# Nanobody substitutions at the interface with toxin CcdB

The target is toxin CcdB from an unclassified Sphingomonas, or possibly one domain of it.

Target sequence: MAQFDVFRLSDSSLVLDCQSDLINAYETRFVVPLIVAEADAVIIPRLHPRFRIEETDVVMVTQFAGTISRRELMTRIGSLEHERLRIISAIDVLTGSG

Starting nanobody, numbered sequentially along the chain: QVQLQESGGGLVQAGGSLRLSCAASEHILSIGYTGWFRQAPGKEREFVAAINTGTLVTYYADSVKGRFTISRDNAKRTQYLQMSSLKPEDTAVYYCAARDFWARGLGPEAFGYWGQGTQVTVSS

Here is the predicted structure of the unmutated complex.
């Protein structure tokens, strides 16, 4: 598994694996939910970037990030590596870096 | 606080159709599932249907498969339960519900947000 891989969980939910490739030895992964955005929702554009995965438009819900066992990350459906800068920028908003 | 508001309940003859709606009062980005439960007099609240908000995958109780359809209009923050081929045993109060993304299961205890309920009565 690589940083910014997208996984489908057993309950069909989607998560973005944000854990650095340099930190792959642990049993846990730092992940962020991907959910469908509502058109009239109050969102912070830099904190909640939109992406497309398998013909579905999703929003990264950065402030709801969590830790999951790597054993739950069994079904990889794609990668958002090409969106690295937007993902890192969203995390920076959450942590006060940007 | 997230508020859920049902509409569309009422009285209908057996074999008829109704569409229930559930609107959210505000943005609910933390919600992983929305769905419907129902409770008939003297019975426990039971699962009817749910939809994953991120993937739109749906789940149905066996008793309603093929007759009920759950859908979601994300632009309107609204979900729908289209009920067809209604039977007297479908008579109940129907509740819209939402479950946080990280919660587990589809039982009523997994859902943290509830509407007030809307009565559906199916006459024989």
């Amino acid at each position: 598994m690589a940083q910014f891989d997208v996984f489908r969980l057993s309950d069909s939910s989607l998560v973005l694996d944000c854990q650095s490739d340099l930190i792959n030895a642990y049993e846990t992964r730092f992940v962020v939910p991907l959910i469908v955005a509502e058109a009239d929702a109050v969102i912070i554009p830099r904190l909640h970037p939109r992406f497309r995965i398998e013909e579905t438009d999703v929003v990264m819900v950065t402030q709801f990030a969590g830790t999951i066992s790597r054993r739950e990350l069994m079904t990889r459906i794609g990668s958002l590596e090409h969106e690295r800068l937007r993902i890192i920028s969203a995390i920076d908003v959450l942590t006060g870096s940007g | 606080q997230v508020q859920l508001q049902e509409s569309g309940g009422g009285l209908v003859q057996a074999g008829g159709s109704l569409r229930l709606s559930c609107a959210a009062s505000e943005h609910i980005l933390s919600i992983g599932y929305t769905g419907w439960f129902r409770q008939a007099p003297g019975k426990e609240r039971e699962f009817v249907a749910a939809i994953n908000t991120g993937t739109l995958v749906t789940y149905y109780a066996d008793s309603v498969k093929g007759r009920f359809t759950i859908s979601r209009d994300n632009a309107k923050r609204t979900q729908y339960l289209q009920m067809s081929s209604l039977k007297p045993e479908d008579t109940a109060v129907y509740y819209c519900a939402a479950r946080d993304f990280w919660a587990r299961g589809l039982g009523p205890e997994a859902f943290g947000y509830w509407g007030q309920g809307t009565q559906v009565t199916v006459s024989s």

All structures and binding outcomes here are computer predictions, and none is an experimental measurement.

## 1. Thr55Ile

Thr55, in the nanobody's CDR2, hydrogen-bonds to target Ser12, including its backbone, and rests against target Leu14. Replacing it with isoleucine is predicted to be strongly deleterious.

The nanobody adopts a different pose, in which Ile55 makes a backbone-to-backbone hydrogen bond with target Val42 and lies against Ile43, His48, Val59 and Val61. Isoleucine keeps threonine's branched shape but is larger and has no hydroxyl, so it probably suits the polar site at Ser12 poorly. Its new contacts belong to a less favored arrangement, and the starting design remains the parent.

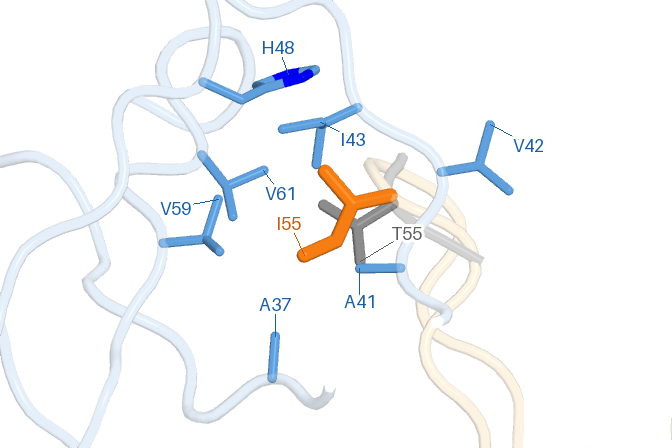
Thr55Ile with the old binder laid onto the new pose near target Val42, Ile43, His48 and Val61, showing the old side chain in gray, the new one in orange and target residues in blue. Here and below, any dashes link polar atoms that lie close in one sampled model; the text goes by what most predictions agree on, which may be fewer bonds.

## 2. Asn52Leu

Asn52 of CDR2 forms hydrogen bonds with the backbone of target Asp11 and with Ser12 and Ser13. The calculation strongly disfavors leucine here.

The variant cannot be placed on the target with confidence. Leucine is close to asparagine in size, but its side chain can neither donate nor accept a hydrogen bond, which suggests that this polar stretch of the target needs a polar partner.

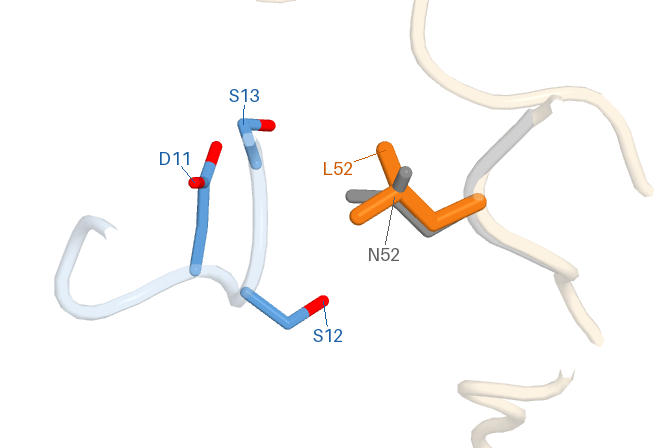
Asn52Leu, with the variant laid onto the parent's pose beside target Asp11, Ser12 and Ser13.

## 3. Arg104Lys

In CDR3, Arg104 forms a salt bridge with target Glu72. Exchanging it for lysine gives a predicted loss.

Lys104 still pairs with Glu72, so positive charge alone does not appear to be enough. Arginine reaches slightly farther, and its flat guanidinium group can engage both oxygens of a carboxylate, which may make it the better partner.

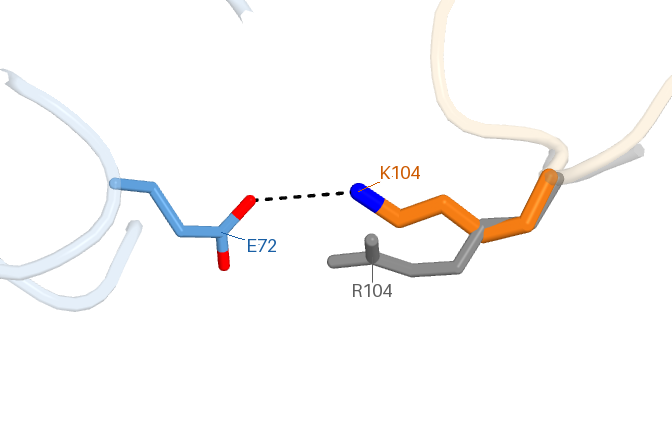
Arg104Lys and target Glu72.

## 4. Ser30Arg

Ser30 of CDR1 sits against the aromatic side chain of target Phe64. With arginine in its place, the predicted loss is large.

Arg30 still touches Phe64, and nanobody His27 gains a hydrogen bond to target Glu38. However, Asn52 and Thr55 in CDR2 each lose a hydrogen bond to target Ser12. Accommodating the long, charged side chain may shift the nanobody enough to loosen a neighboring loop.

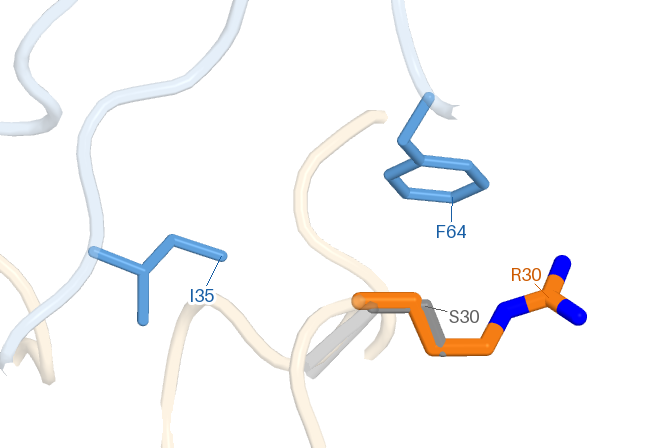
Ser30Arg near target Ile35 and Phe64.

## 5. Ile28Pro

Ile28, also in CDR1, only grazes target Glu38. Proline at this position is predicted to be deleterious.

Pro28 has no persistent contact with the target, but so little contact was there to lose that this hardly explains the result. Proline restricts the backbone and removes its amide hydrogen, and it may alter the loop that presents nanobody His27, Leu29 and Ser30.

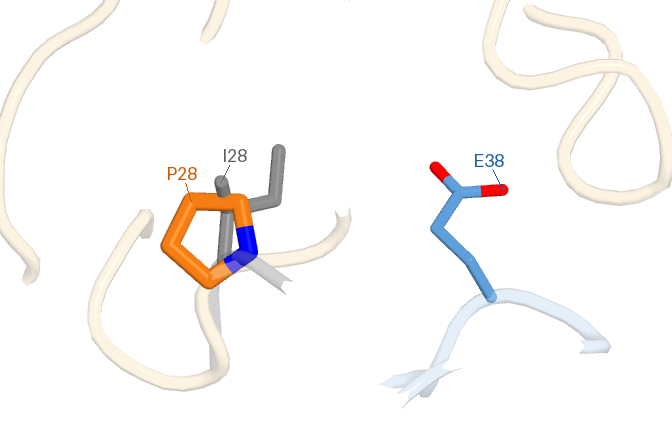
Ile28Pro and target Glu38.

## 6. Phe101Asn

The ring of Phe101 in CDR3 lies against target Ser13, Val15, Pro33 and Ile35. Substitution by asparagine is strongly disfavored by the calculation.

No reliable binding pose emerges. This patch of the target is mostly nonpolar and suits a broad hydrophobic ring. A short amide would cover less of it and would give up water with few hydrogen-bond partners in return, so Phe101 probably serves as an anchor.

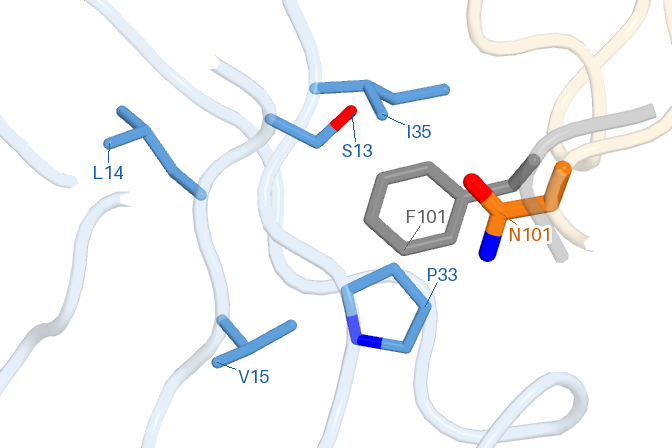
Phe101Asn, with the variant laid onto the parent's pose by target Ser13, Val15, Pro33 and Ile35.

## 7. Arg104Thr

This round returns to CDR3 Arg104, the salt-bridge partner of target Glu72, and substitutes threonine. A large predicted loss follows.

Thr104, short and uncharged, makes no steady contact with the target, and nanobody Asn52 and Thr55 each lose a hydrogen bond to target Ser12. Lysine kept the salt bridge and cost less. Together the variants suggest that a long, positive side chain matters here and that arginine provides it best.

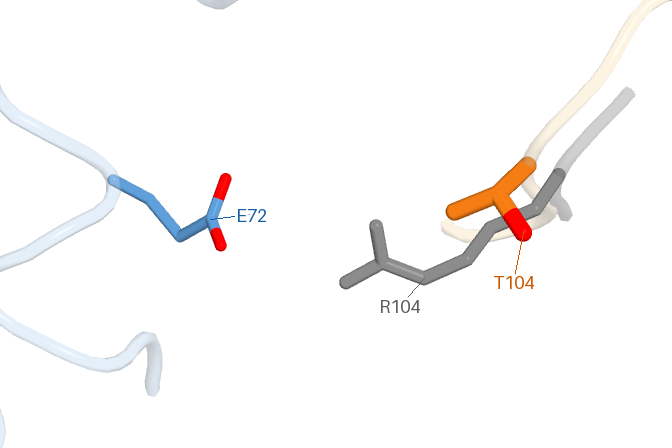
Arg104Thr and target Glu72.

## 8. Gly54Tyr

Gly54 of CDR2 lightly brushes target Leu34, Ile35, Val36 and Val58. Introducing tyrosine is predicted to be highly deleterious.

The calculation finds no convincing pose for the variant. Although the nearby target residues are hydrophobic, there may be no room between them and the loop for an aromatic ring. Glycine also permits backbone angles that other residues adopt poorly, and the CDR2 turn may depend on them.

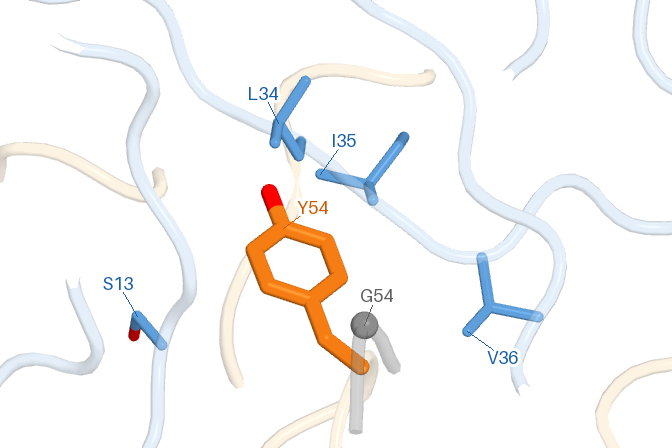
Gly54Tyr near target Ser13, Leu34, Ile35 and Val36.

## 9. Gly54Lys

The same CDR2 glycine, in faint contact with target Leu34, Ile35, Val36 and Val58, is changed to lysine. The calculation weighs heavily against the substitution.

Again the pose is undetermined. Lysine would bring a charge to a nonpolar surface, but uncharged tyrosine also fares badly. The simpler inference is that the position needs glycine's small size or backbone freedom, and that light contact need not mean spare room.

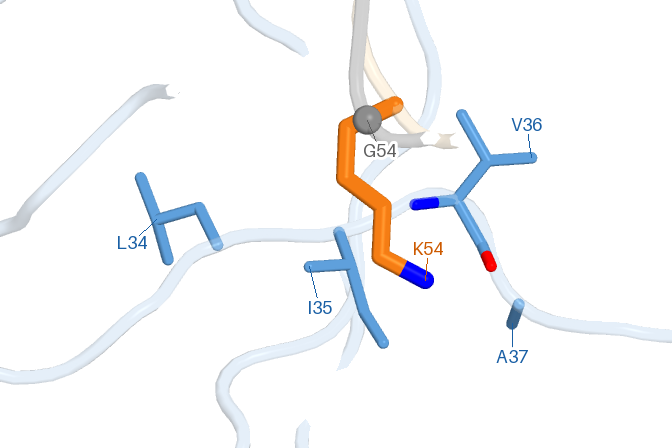
Gly54Lys, with the variant laid onto the parent's pose beside target Leu34, Ile35, Val36 and Ala37.

## 10. Ser30Ala

Alanine replaces Ser30, the CDR1 residue that leans on target Phe64. The substitution is predicted to be deleterious.

Ala30 keeps the Phe64 contact. Nanobody Tyr59 gains a hydrogen bond to target Ser12, while Asn52 and Thr55 each lose one to that residue, as they did with Ser30Arg. Alanine adds no bulk, so crowding cannot account for both results. A small polar group may help set the loop's shape, though the contacts do not show how.

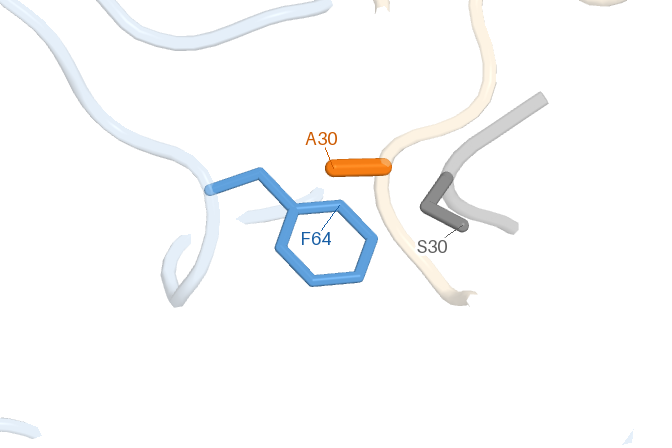
Ser30Ala and target Phe64.

## 11. Arg99Tyr

Arg99 of CDR3 forms a salt bridge with target Asp11. Changing it to tyrosine produces a large predicted loss.

The variant has no dependable pose. Tyrosine can donate a hydrogen bond but cannot balance the aspartate's charge, and its rigid ring fills space differently from arginine's flexible chain. The ion pair probably helps hold the target's Asp11 loop against the nanobody.

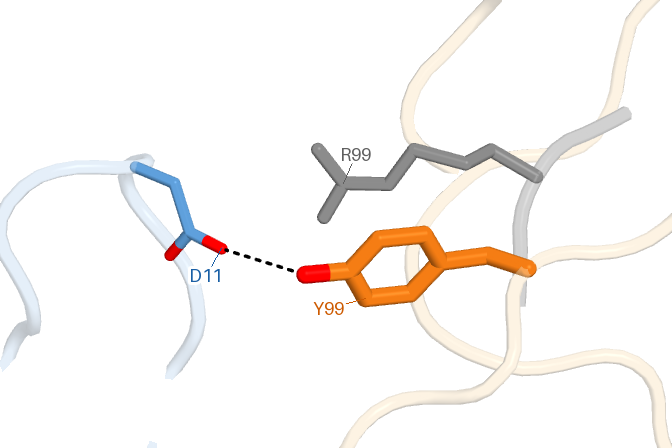
Arg99Tyr and target Asp11.

## 12. Thr55Ser

Serine replaces CDR2 Thr55, which hydrogen-bonds to target Ser12 and its backbone and touches Leu14. The substitution is predicted to be beneficial, and the variant becomes the parent.

Ser55 retains the bond to the Ser12 backbone and the Leu14 contact, though not the other bond to Ser12. Nanobody Asn52 also loses its bonds to Ser12 and the Asp11 backbone. In exchange, nanobody Thr53 makes a backbone-to-backbone hydrogen bond with target Val36, His27 hydrogen-bonds to Glu38, and Leu29 reaches Ile43.

Dropping the methyl group while keeping the hydroxyl may let the loops settle closer to the target's Val36–Ile43 segment. That reading also fits the loss with larger, nonpolar isoleucine.

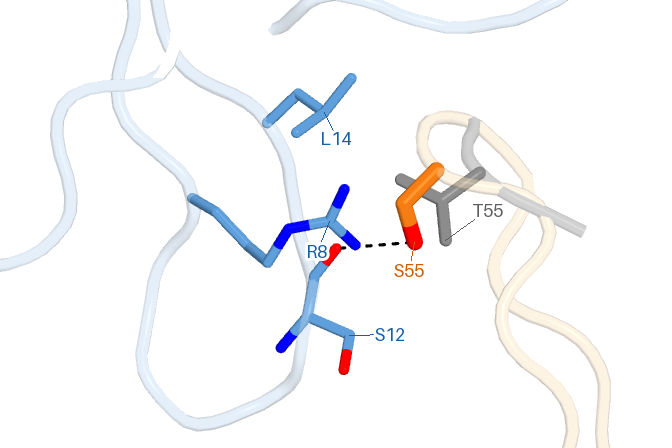
Thr55Ser near target Arg8, Ser12 and Leu14.

## 13. Trp102Met

In the new parent, Trp102 of CDR3 covers target Val31, Pro33, Gly66 and Ile68 and hydrogen-bonds to the backbone of Phe64. Methionine is strongly disfavored by the calculation.

No well-defined complex is obtained. Methionine is hydrophobic, but it is narrow and flexible and lacks the indole NH. The site appears to call for a broad, flat side chain that can also donate a hydrogen bond.

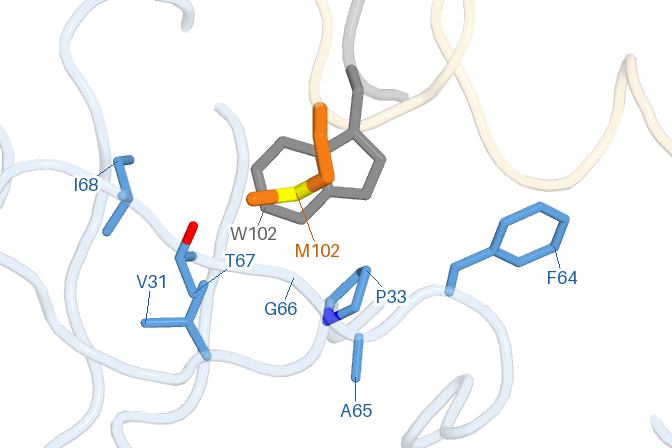
Trp102Met among target Val31, Pro33, Phe64, Gly66 and Ile68.

## 14. Leu29Asn

Leu29 of CDR1 nestles among target Ile35, Ile43, His48 and Val61. Substitution by asparagine is predicted to be neutral, and the parent is retained.

Of those contacts, Asn29 keeps only Val61. In the nanobody framework, Asn74 comes to rest on target Val36, while Arg77 no longer lies against Glu38. The contacts do not readily explain why a polar residue is tolerated on this largely hydrophobic patch. Asparagine's resemblance to leucine in shape may preserve the loop.

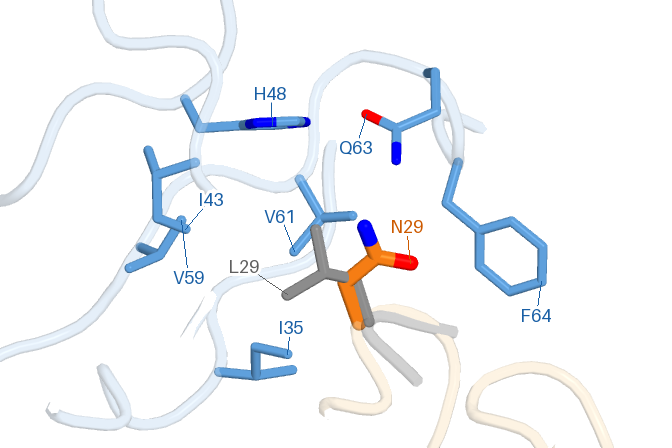
Leu29Asn near target Ile35, Ile43, His48 and Val61.

## 15. Phe101Asn

The substitution from round 6 is now made in the parent carrying Ser55, where CDR3 Phe101 still contacts target Ser13, Val15, Pro33 and Ile35. It is predicted to be strongly deleterious.

As before, the nanobody cannot be confidently positioned. The contacts gained with Ser55 apparently do not compensate for the missing ring, which supports an anchoring role for Phe101 in both backgrounds.

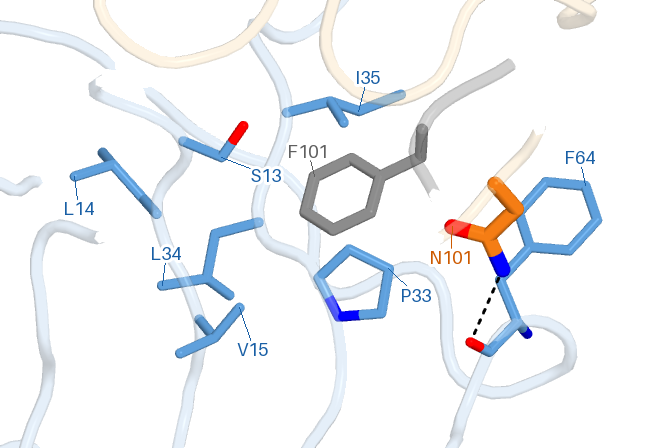
Phe101Asn near target Ser13, Val15, Pro33 and Ile35.

## 16. His27Lys

His27 of CDR1 lies along target Ala37, Glu38 and Ala41 and hydrogen-bonds to Glu38. Lysine brings a predicted loss.

Lys27 touches target Ala41 and Val42, loses the Glu38 hydrogen bond, and forms no salt bridge with either Glu38 or Asp40. An acidic loop therefore does not guarantee a partner for an added positive charge. The compact imidazole probably fits this surface better than a long, mobile chain.

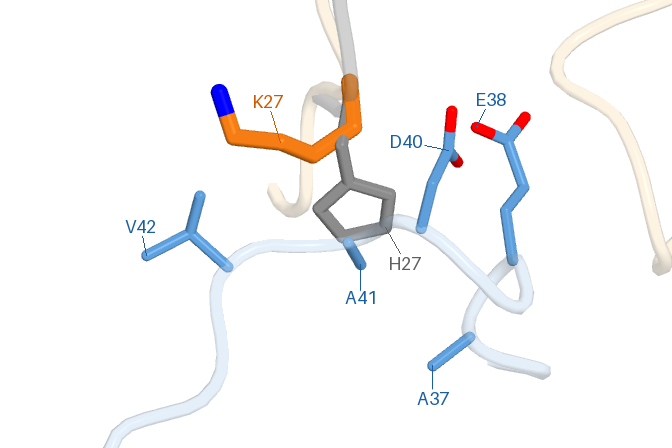
His27Lys beside target Ala37, Glu38, Asp40, Ala41 and Val42.

## 17. Val57Ile

Val57 of CDR2 is in contact with target Ser12. Lengthening it to isoleucine is favored by the calculation, and the variant is carried forward as the parent.

Ile57 touches the same serine and acquires no new partner, so the contacts offer no clear explanation. Isoleucine preserves valine's branching next to the backbone, and its extra carbon may simply fill the space beside Ser12 more closely.

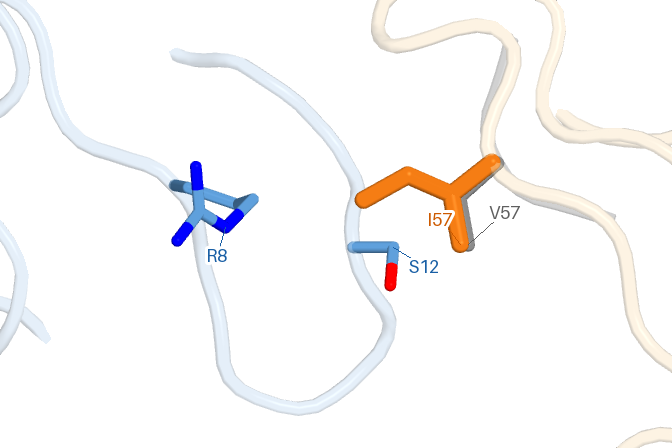
Val57Ile near target Arg8 and Ser12.

## 18. Ser30Asn

In the parent carrying Ser55 and Ile57, CDR1 Ser30 still adjoins target Phe64 and is changed to asparagine. The predicted effect is neutral, so serine stays.

Asn30 maintains the Phe64 contact. Every residue tried here touches that ring, so the contact itself does not distinguish them. The pattern suggests a preference for a compact, uncharged polar side chain, although arginine and alanine were tested in an earlier parent.

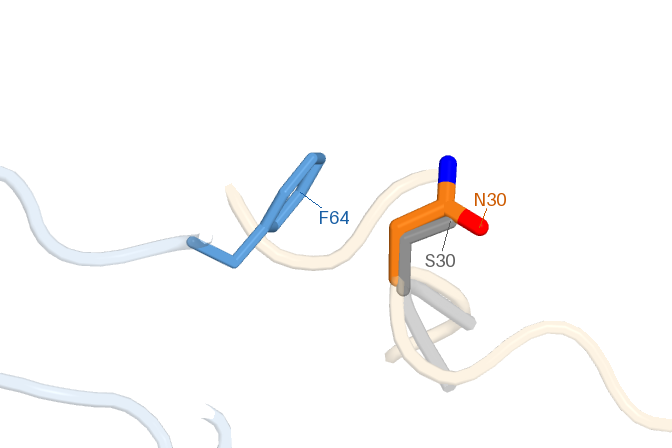
Ser30Asn and target Phe64.

## 19. Leu29Val

Valine replaces CDR1 Leu29, which sits against target Ile35, Ile43, His48 and Val61. The result is a large predicted loss.

Val29 reaches only Val61. Asparagine was reduced to the same contact with no apparent penalty in the preceding parent, so lost packing is an incomplete explanation. Leucine and asparagine both branch one carbon farther from the backbone than valine does, and valine's shorter, more crowded shape may distort CDR1.

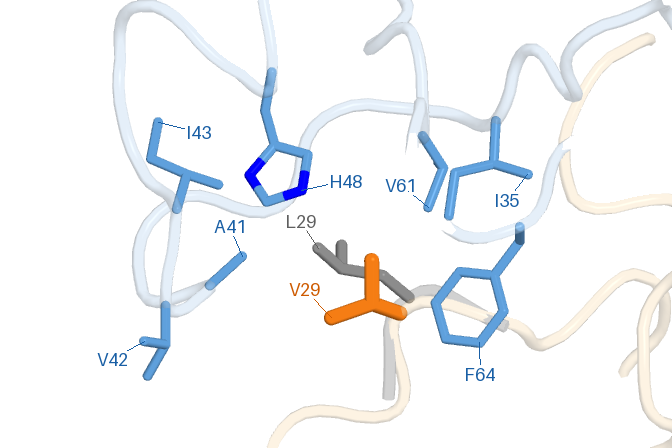
Leu29Val near target Ile35, Ile43, His48 and Val61.

## The resulting design

The best design is the variant from round 17, which carries Thr55Ser/Val57Ile. The calculation favors it by a wide margin over the starting nanobody, and its interface is modelled with confidence.

Final sequence: QVQLQESGGGLVQAGGSLRLSCAASEHILSIGYTGWFRQAPGKEREFVAAINTGSLITYYADSVKGRFTISRDNAKRTQYLQMSSLKPEDTAVYYCAARDFWARGLGPEAFGYWGQGTQVTVSS

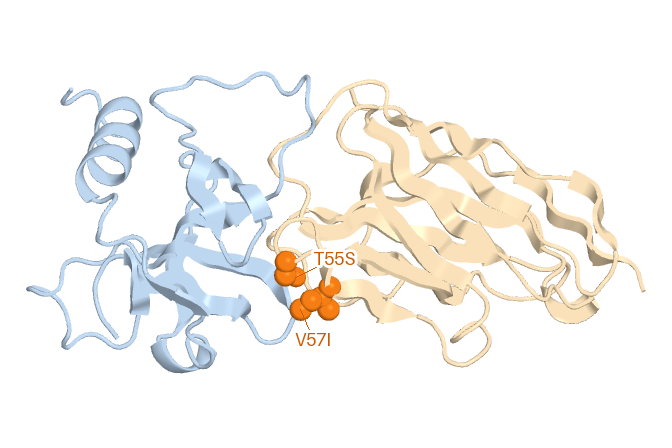
The whole final complex, with the target in pale blue, the nanobody in pale orange and the substituted side chains, Ser55 and Ile57, as orange spheres.

## What the predictions favor against CcdB

On the target's hydrophobic surface, the predictions favor large aromatic residues from CDR3. Nanobody Phe101 covers target Val15, Pro33 and Ile35, while Trp102 covers Val31, Pro33, Gly66 and Ile68 and bonds to the Phe64 backbone. Neither a small amide at 101 nor a flexible hydrophobic chain at 102 is an adequate substitute.

At target Asp11–Ser13, they favor charged and polar partners: nanobody Arg99 for the salt bridge, Asn52 for hydrogen bonding and a small hydroxyl side chain at 55, with Ile57 packed alongside. Arginine is also preferred at 104, although its bridge to target Glu72 is not among the final model's contacts.

Along target Val36–Ala41, the final model has backbone hydrogen bonds from nanobody Thr53 and Asn74, a salt bridge from Arg77 to target Asp40, and contacts from His27. Of these positions only 27 was varied, and histidine is favored over lysine. Elsewhere in CDR1, the predictions accept leucine or asparagine at 29 and serine or asparagine at 30.

The calculation disfavors large side chains in place of nanobody Gly54, nonpolar replacements at 52 and 55, proline at 28, valine at 29, and arginine or alanine at 30. The predicted gains come from adding or removing a single carbon in CDR2 while leaving the aromatic and charged anchors intact.